Interviewer: A helical methionine, met by both a phenylalanine and an arginine from our nanobody, marks this site on a DNA-binding protein from Aeromonas.

The target is: MMGVERKIIKQVPNWIATHEGKKAAYSELRYGRHAQSLAEKTYEEMVAGTYDKKRDDLMQRMTYSLKQAAMLLELSSGTLRHWILSGKLHDADLEPPPWDTIGGKEHINAFHLQLAKDRLTAHRATSRKGLVQAG

The starting binder is: QVQLVESGGGLVQPGGSLRLSCAASGIDLIEYDVGWYRQAPGKQRELVARSFFPGFTRYADSVKGRFTISRDNDKSTVYLQMNSLKPEDTAVYYCNIDRFALIGSPGGESWGQGTQVTVSS

Co-folded model of the target and the binder:
Amino acid sequence: MMGVERKIIKQVPNWIATHEGKKAAYSELRYGRHAQSLAEKTYEEMVAGTYDKKRDDLMQRMTYSLKQAAMLLELSSGTLRHWILSGKLHDADLEPPPWDTIGGKEHINAFHLQLAKDRLTAHRATSRKGLVQAG
Amino acid sequence: QVQLVESGGGLVQPGGSLRLSCAASGIDLIEYDVGWYRQAPGKQRELVARSFFPGFTRYADSVKGRFTISRDNDKSTVYLQMNSLKPEDTAVYYCNIDRFALIGSPGGESWGQGTQVTVSS
């Protein structure tokens, strides 16, 4: 996509969106496989004139403790911890959100928290779909 | 510091609807968690609804499915849509905002003065 490129910065791949002097970068170390799609979405927002730099900065920099994240996701802290460490939500395999360690404690940034919410929603809908397929 | 102006309260019949507004002038609302609390006579103030960055919401069990919190960051306004109102929803409703610690501001909560909601048959 024009205006989106992959660039190595200090040995870390980044995906960079650029449009008419606006620039945003998404590290593969932080976002993994989602770094490219984030940059592409941001480029589309830049072109559309809807890019909110302050919101994007907050999405990348605001972090939540596991306790805070669990509260927002309506999970117990133990359930969330088990999910991120083992890849299991109760007995089901579910790709856990990425997480980071700050001061020896697990943290999730706002984007990763949103990703966790999206995965939970999809997981719950699949379970309900099996029960309410005809509806 | 911050001025919060609530409006939209009033008297309504059971089953009716009201929409509360809270105008938060002079601030960038995206930097805040926002919420609605209520206090009935002789009771403690309780959470009704709260919106957290980046868009998560929490509701008191007694209002889930009937009330919806929303916000318009461009207008610096917080809303509470209240449907299927019951006599037990009668209370003074307060707007609350709380700034993120990440900005390093001597932040903290700001409260409105409240707006009365009365649900009476």

How do they meet?

Designer: Every structure and outcome here is computed rather than measured. Numbering runs sequentially along each chain, not by an antibody scheme. That methionine is target M71. The binder's CDR2 covers it and nearby hydrophobic residues, CDR1 forms salt bridges with target K54, and CDR3 rests on target M62. Each round makes swaps in the parent, the best design so far.

Interviewer: Rate R58S with P106G as positive, negative or null for affinity.

Designer: Negative, the prediction says. Binder R58, in CDR2, lies against target M71 and hydrogen-bonds to its backbone, and the short serine does neither. Position 106, in CDR3, has no lasting contact before or after. The cost could come from lost contacts or a more flexible loop. The parent stays.

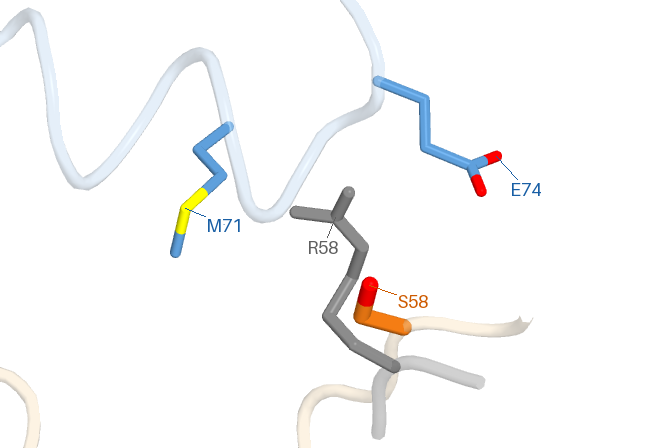
R58S near target M71 and E74, with the old side chain gray, the new one orange and target residues blue. These views use one predicted model apiece and draw its polar contacts as dashes; the discussion ignores those that don't recur across predictions.

Interviewer: Say we put P54L and F56Y into CDR2. Gain, loss or no real change?

Designer: A predicted gain, and this becomes the parent. The pose shifts. Binder P54 touches target M59 and A110, with a backbone hydrogen bond to R55, whereas leucine reaches target M59, Y64, L113 and Q114. Binder Y56 keeps the ring against target L72 and K117 and adds a hydrogen bond to D118. Elsewhere, binder E31 loses its salt bridge to target K54, and binder D98 gains a hydrogen bond to target Q68. Broader packing and the new hydroxyl may both help.

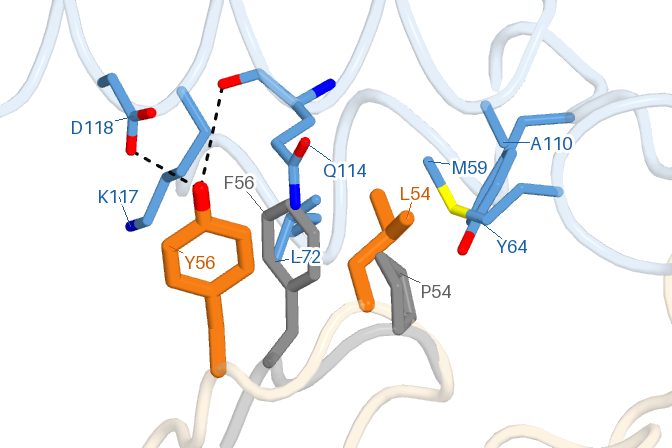
P54L and F56Y among target M59, Y64, L72, Q114, K117 and D118.

Interviewer: Does R58Y with R99T strengthen binding?

Designer: No, predicted binding gets much weaker. The tyrosine leans on target M71 but gives up arginine's hydrogen bond there and its contact with target E74. In CDR3, threonine loses a glancing contact with target Q68. Two positive charges go at once, and I can't assign the loss to either swap.

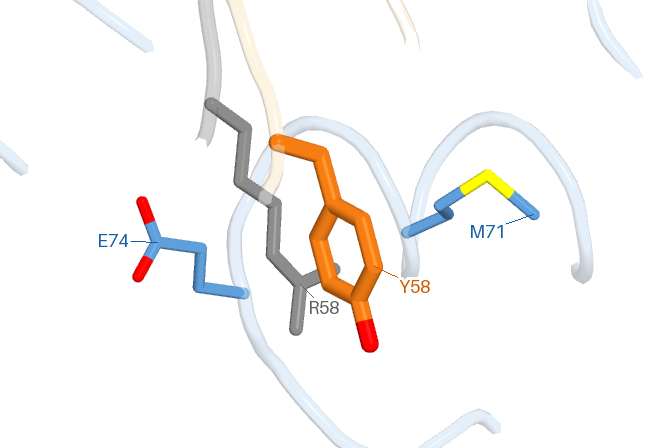
R58Y beside target M71 and E74.

Interviewer: D33V: keep or toss?

Designer: Toss, as modelled binding worsens sharply. Binder D33, in CDR1, only grazes target Y64, yet with valine the binder has no reliable placement. So small a contact doesn't explain the loss.

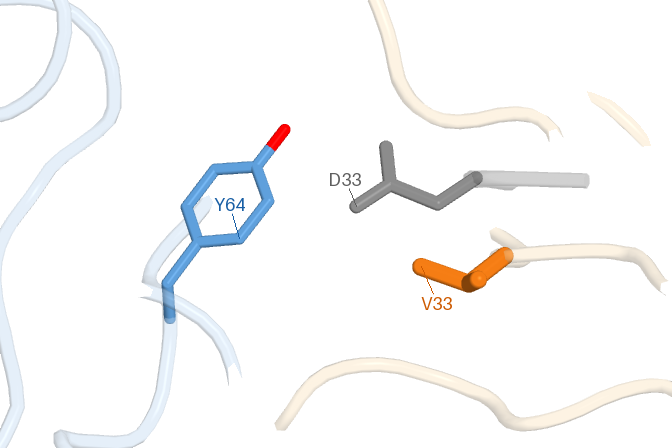
D33V beside target Y64.

Interviewer: How would you rate L54S with F100I?

Designer: Strongly negative, by the prediction. Binder L54 sits among target M59, Y64, L113 and Q114, while F100, in CDR3, covers target M62, Y64 and Q68. The variant finds no dependable pose. Both swaps remove hydrophobic surface, so either could be responsible.

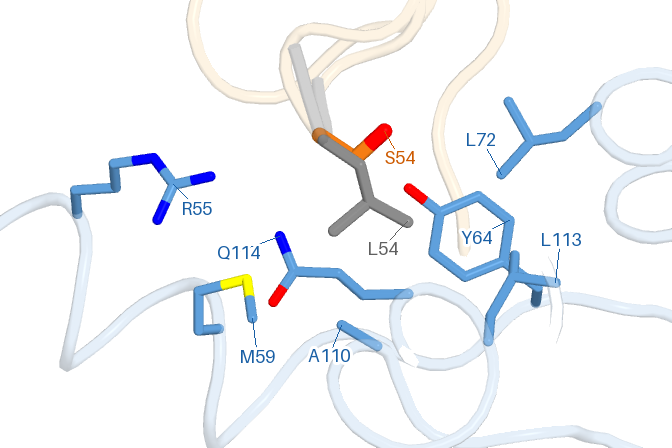
L54S laid onto the parent's pose, near target M59, Y64, L113 and Q114.

Interviewer: Suppose we introduce I103M. Gain, loss or neither?

Designer: No real change is expected. Binder I103, in CDR3, just brushes target R61, and methionine makes no persistent contact. This side chain seems to contribute little in this parent, which keeps isoleucine.

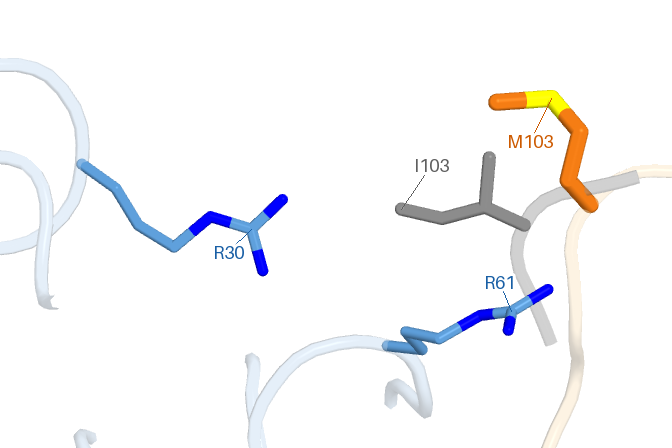
I103M near target R30 and R61.

Interviewer: Does F52P tighten binding?

Designer: No, computed binding is far weaker. Binder F52, in CDR2, lays its ring across target M71 and L72, and with proline no convincing complex emerges. Proline removes the aromatic face and restricts the backbone, and either might matter.

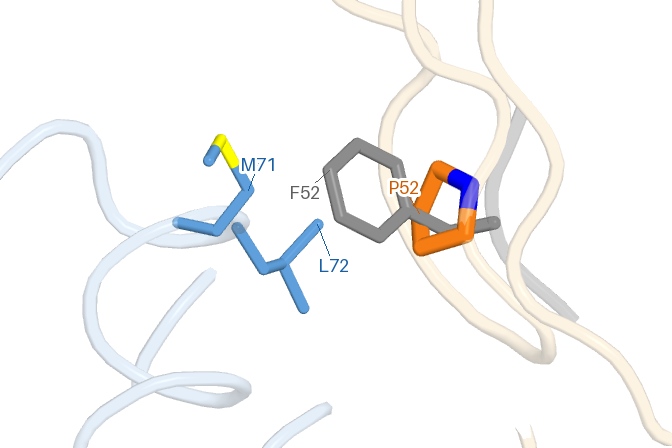
F52P laid onto the parent's pose, beside target M71 and L72.

Interviewer: E31K with D98G: keep or toss?

Designer: Toss, because predicted binding falls steeply. In the parent, E31 of CDR1 touches target L58, and D98 of CDR3 hydrogen-bonds to target Q68. The variant can't be placed with confidence. Lysine may be unwelcome near the target's basic residues, and glycine has no side chain to bond with, but their effects aren't separated.

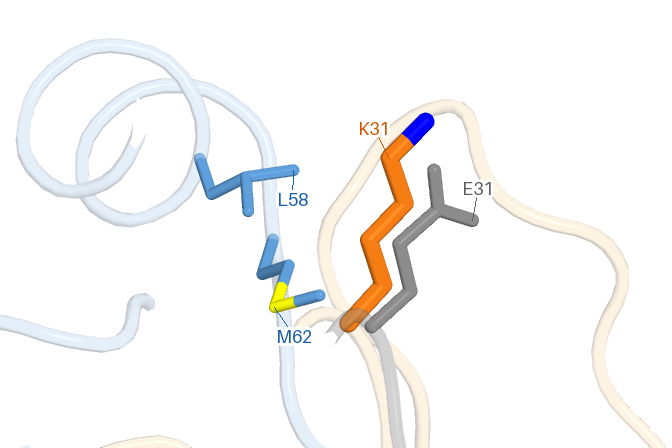
E31K laid onto the parent's pose, near target L58 and M62.

Interviewer: Positive, negative or null for R58S with F100M?

Designer: Null, going by the prediction, so the parent stays. Methionine covers target M62, Y64 and Q68 as the ring does. Serine loses the bond to target M71 and scarcely reaches E74, while binder I103 gains a backbone hydrogen bond with target R61. Binder R58 therefore looks dispensable in this combination, though a gain could be masking a loss.

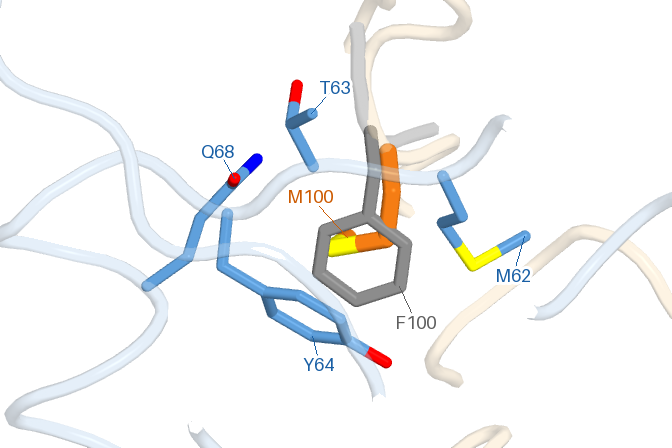
F100M among target M62, T63, Y64 and Q68.

Interviewer: Say we engineer in F52V. What happens to binding?

Designer: A large predicted loss. The ring's contacts with target M71 and L72 give way to an uncertain pose. Valine is hydrophobic without proline's backbone constraint, which suggests that the missing ring is itself a problem.

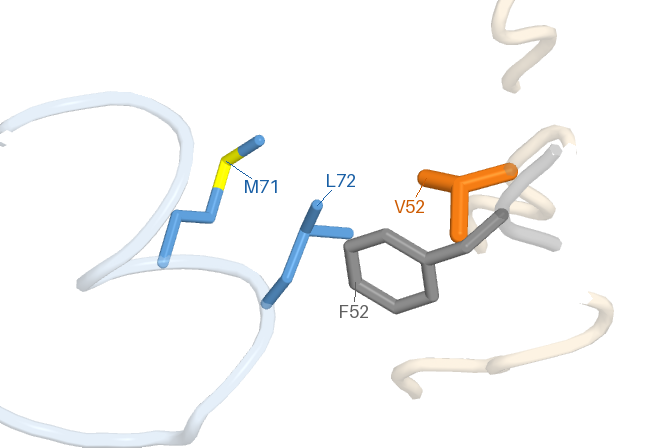
F52V beside target M71 and L72.

Interviewer: Does F52I strengthen binding?

Designer: No, it is expected to be much weaker. Isoleucine is a carbon larger than valine, but again no trustworthy pose results. A branched chain apparently can't replace a flat face against target M71 and L72.

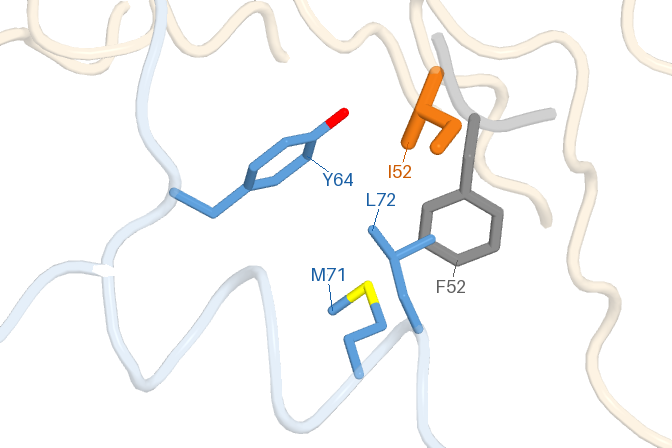
F52I near target Y64, M71 and L72.

Interviewer: L54P: keep or toss?

Designer: Toss, since modelled binding is far worse. This restores the starting proline while retaining binder Y56, and the pose becomes unreliable. Proline does dock in the starting design, but alongside Y56 the binder seems to need leucine's reach toward target Y64, L113 and Q114.

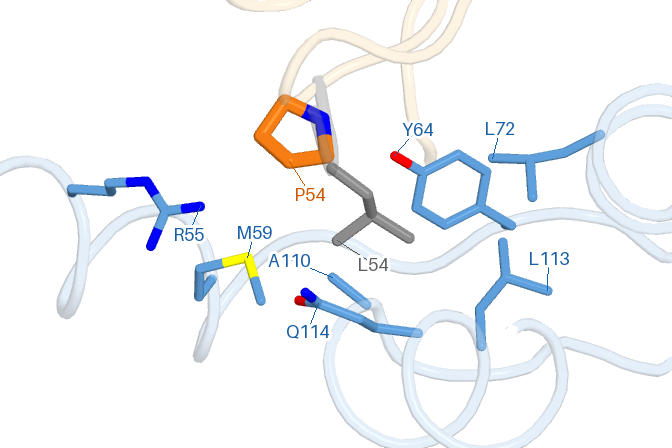
L54P among target R55, M59, Y64, A110, L113 and Q114.

Interviewer: Rate L54I for affinity.

Designer: Very negative, as computed. Isoleucine matches leucine in size, yet yields no settled pose. It branches closer to the backbone, so I infer that the space between target M59, Y64 and L113 is selective for shape.

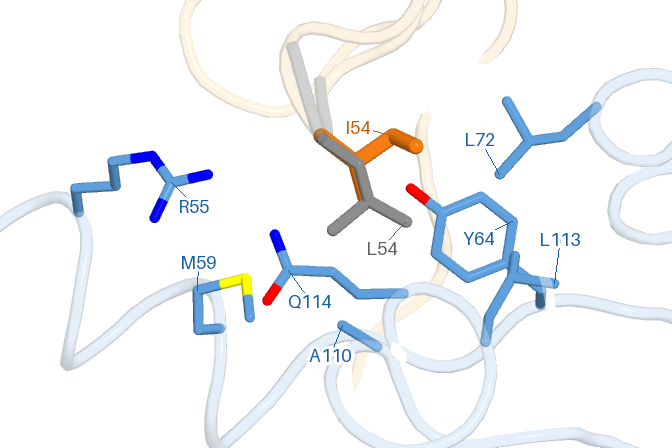
L54I laid onto the parent's pose, among target M59, Y64, L113 and Q114.

Interviewer: Suppose we combine D28E and F52W. Gain, loss or no real change?

Designer: No real change in predicted binding, and the parent stays. In CDR1, glutamate preserves aspartate's salt bridge to target K54. Tryptophan covers target M71 and L72 as phenylalanine does, and binder L54 gains a backbone hydrogen bond to target Q114. That fits a preference for an aromatic ring at binder position 52.

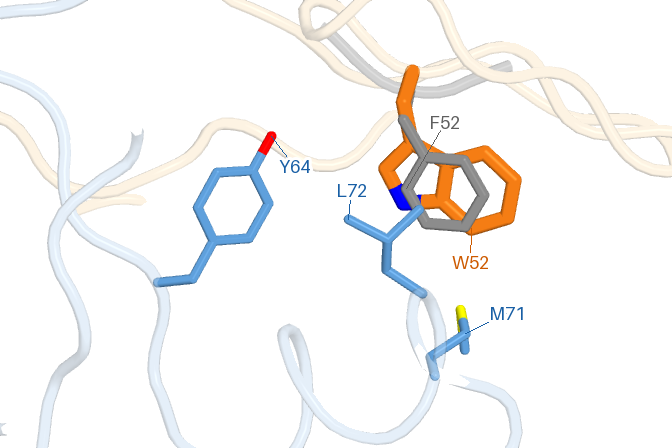
F52W near target Y64, M71 and L72.

Interviewer: Does D28E with F52M improve binding?

Designer: No, modelled binding weakens greatly. Methionine still touches target M71 and L72, but binder E28 makes no salt bridge. Binder L54 also loses target Y64 and L113, and binder Y56 loses its bond to target D118. The previous round shares D28E, so the difference lies at position 52. A rigid ring may hold the rest of CDR2 in place.

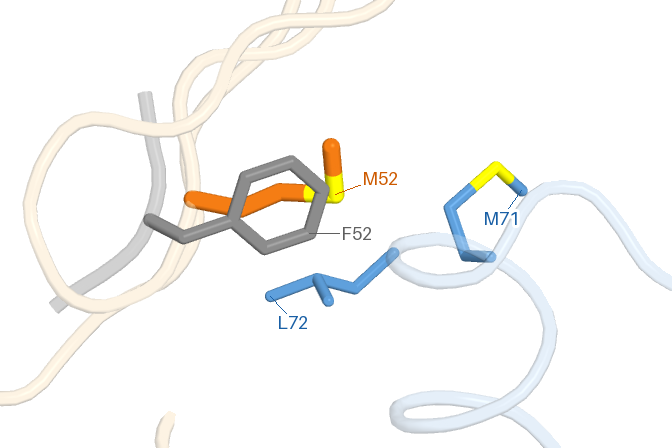
F52M beside target M71 and L72.

Interviewer: L54D with L102F: keep or toss?

Designer: Toss, with a large predicted drop. Aspartate trades leucine's packing for a salt bridge to target K117 and a backbone hydrogen bond to R55. Binder Y56 loses target L72 and D118. In CDR3, phenylalanine keeps target R61 and M62 and adds L58. I suspect the charge at a hydrophobic position, though neither swap is isolated.

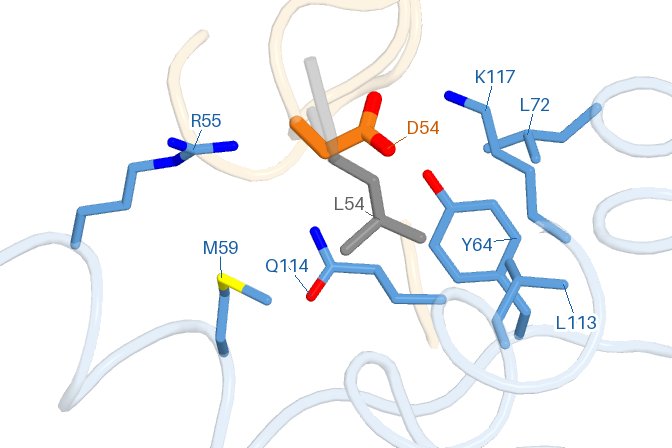
L54D among target R55, M59, Y64, L113 and K117.

Interviewer: How do you rate F52I with Y56R?

Designer: Heavily negative for expected affinity. The parent's two rings span target M71, L72, Q114 and K117, with a hydrogen bond to D118, and without them no credible pose appears. F52I alone already has that effect, so this says little about the arginine.

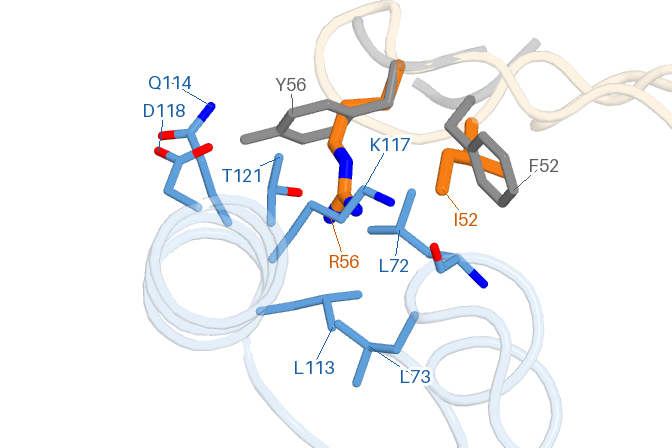
Y56R and F52I laid onto the parent's pose, near target L72, Q114, K117 and D118.

Interviewer: Say we make F53Y. Gain, loss or no real change?

Designer: A predicted gain, making this the parent. This CDR2 ring stays against target L58, M59 and M62, and its packing against target R55 becomes a hydrogen bond. Tyrosine plausibly suits a hydrophobic patch with a polar rim. Binder L54 also picks up target L72, binder L102 reaches target L58, and binder I103 pairs backbones with target R61.

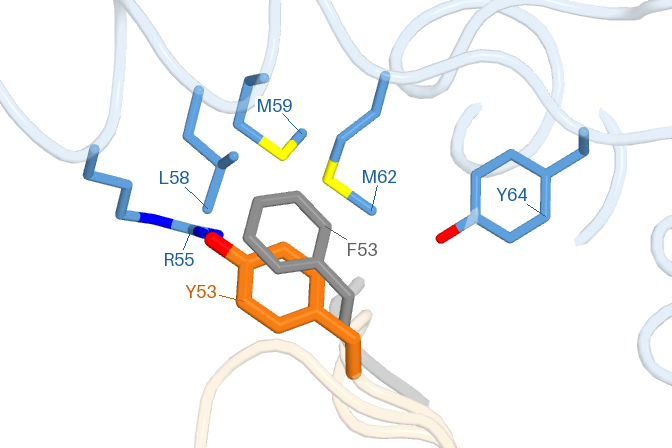
F53Y among target R55, L58, M59, M62 and Y64.

Interviewer: Which design comes out best overall?

Designer: The one carrying F53Y, P54L and F56Y. It is predicted to bind far better than the starting binder, with a confidently modelled interface.

Its sequence is: QVQLVESGGGLVQPGGSLRLSCAASGIDLIEYDVGWYRQAPGKQRELVARSFYLGYTRYADSVKGRFTISRDNDKSTVYLQMNSLKPEDTAVYYCNIDRFALIGSPGGESWGQGTQVTVSS

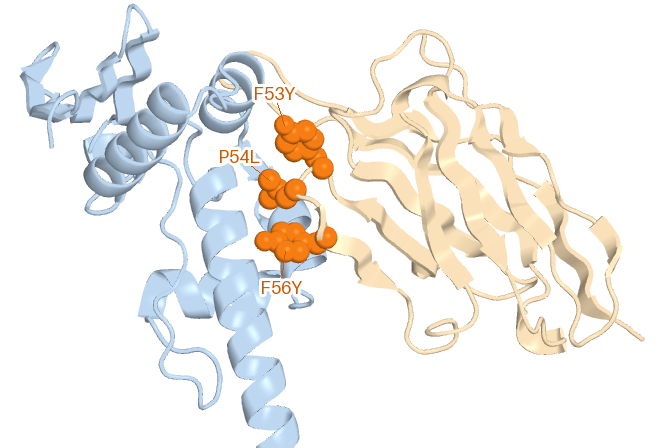
The whole final complex, with the target pale blue, the binder pale orange and side chains that differ from the start as orange spheres.

Interviewer: What does this target want from a binder?

Designer: The predictions favor a closely fitted, hydrophobic CDR2 with hydrogen bonds at its edges. That means phenylalanine, or possibly tryptophan, at binder position 52 over target M71 and L72, and tyrosine at 53 reaching target R55. It also means leucine at 54 against target M59, Y64 and L113, accompanied by tyrosine at 56 bonding to target D118, though that tyrosine's own share is unresolved.

CDR3 supports this with hydrophobic side chains at 100 and 102 around target M62, binder D98 bonding to target Q68, and backbone pairing with target R61 and T63. Binder positions 28, 58, 100 and 103 show some latitude, depending on context. The predictions disfavor valine at 33 and the pairs E31K with D98G and R58Y with R99T. Most consistently, they argue against removing the aromatic ring at 52 or replacing leucine at 54, even with its isomer.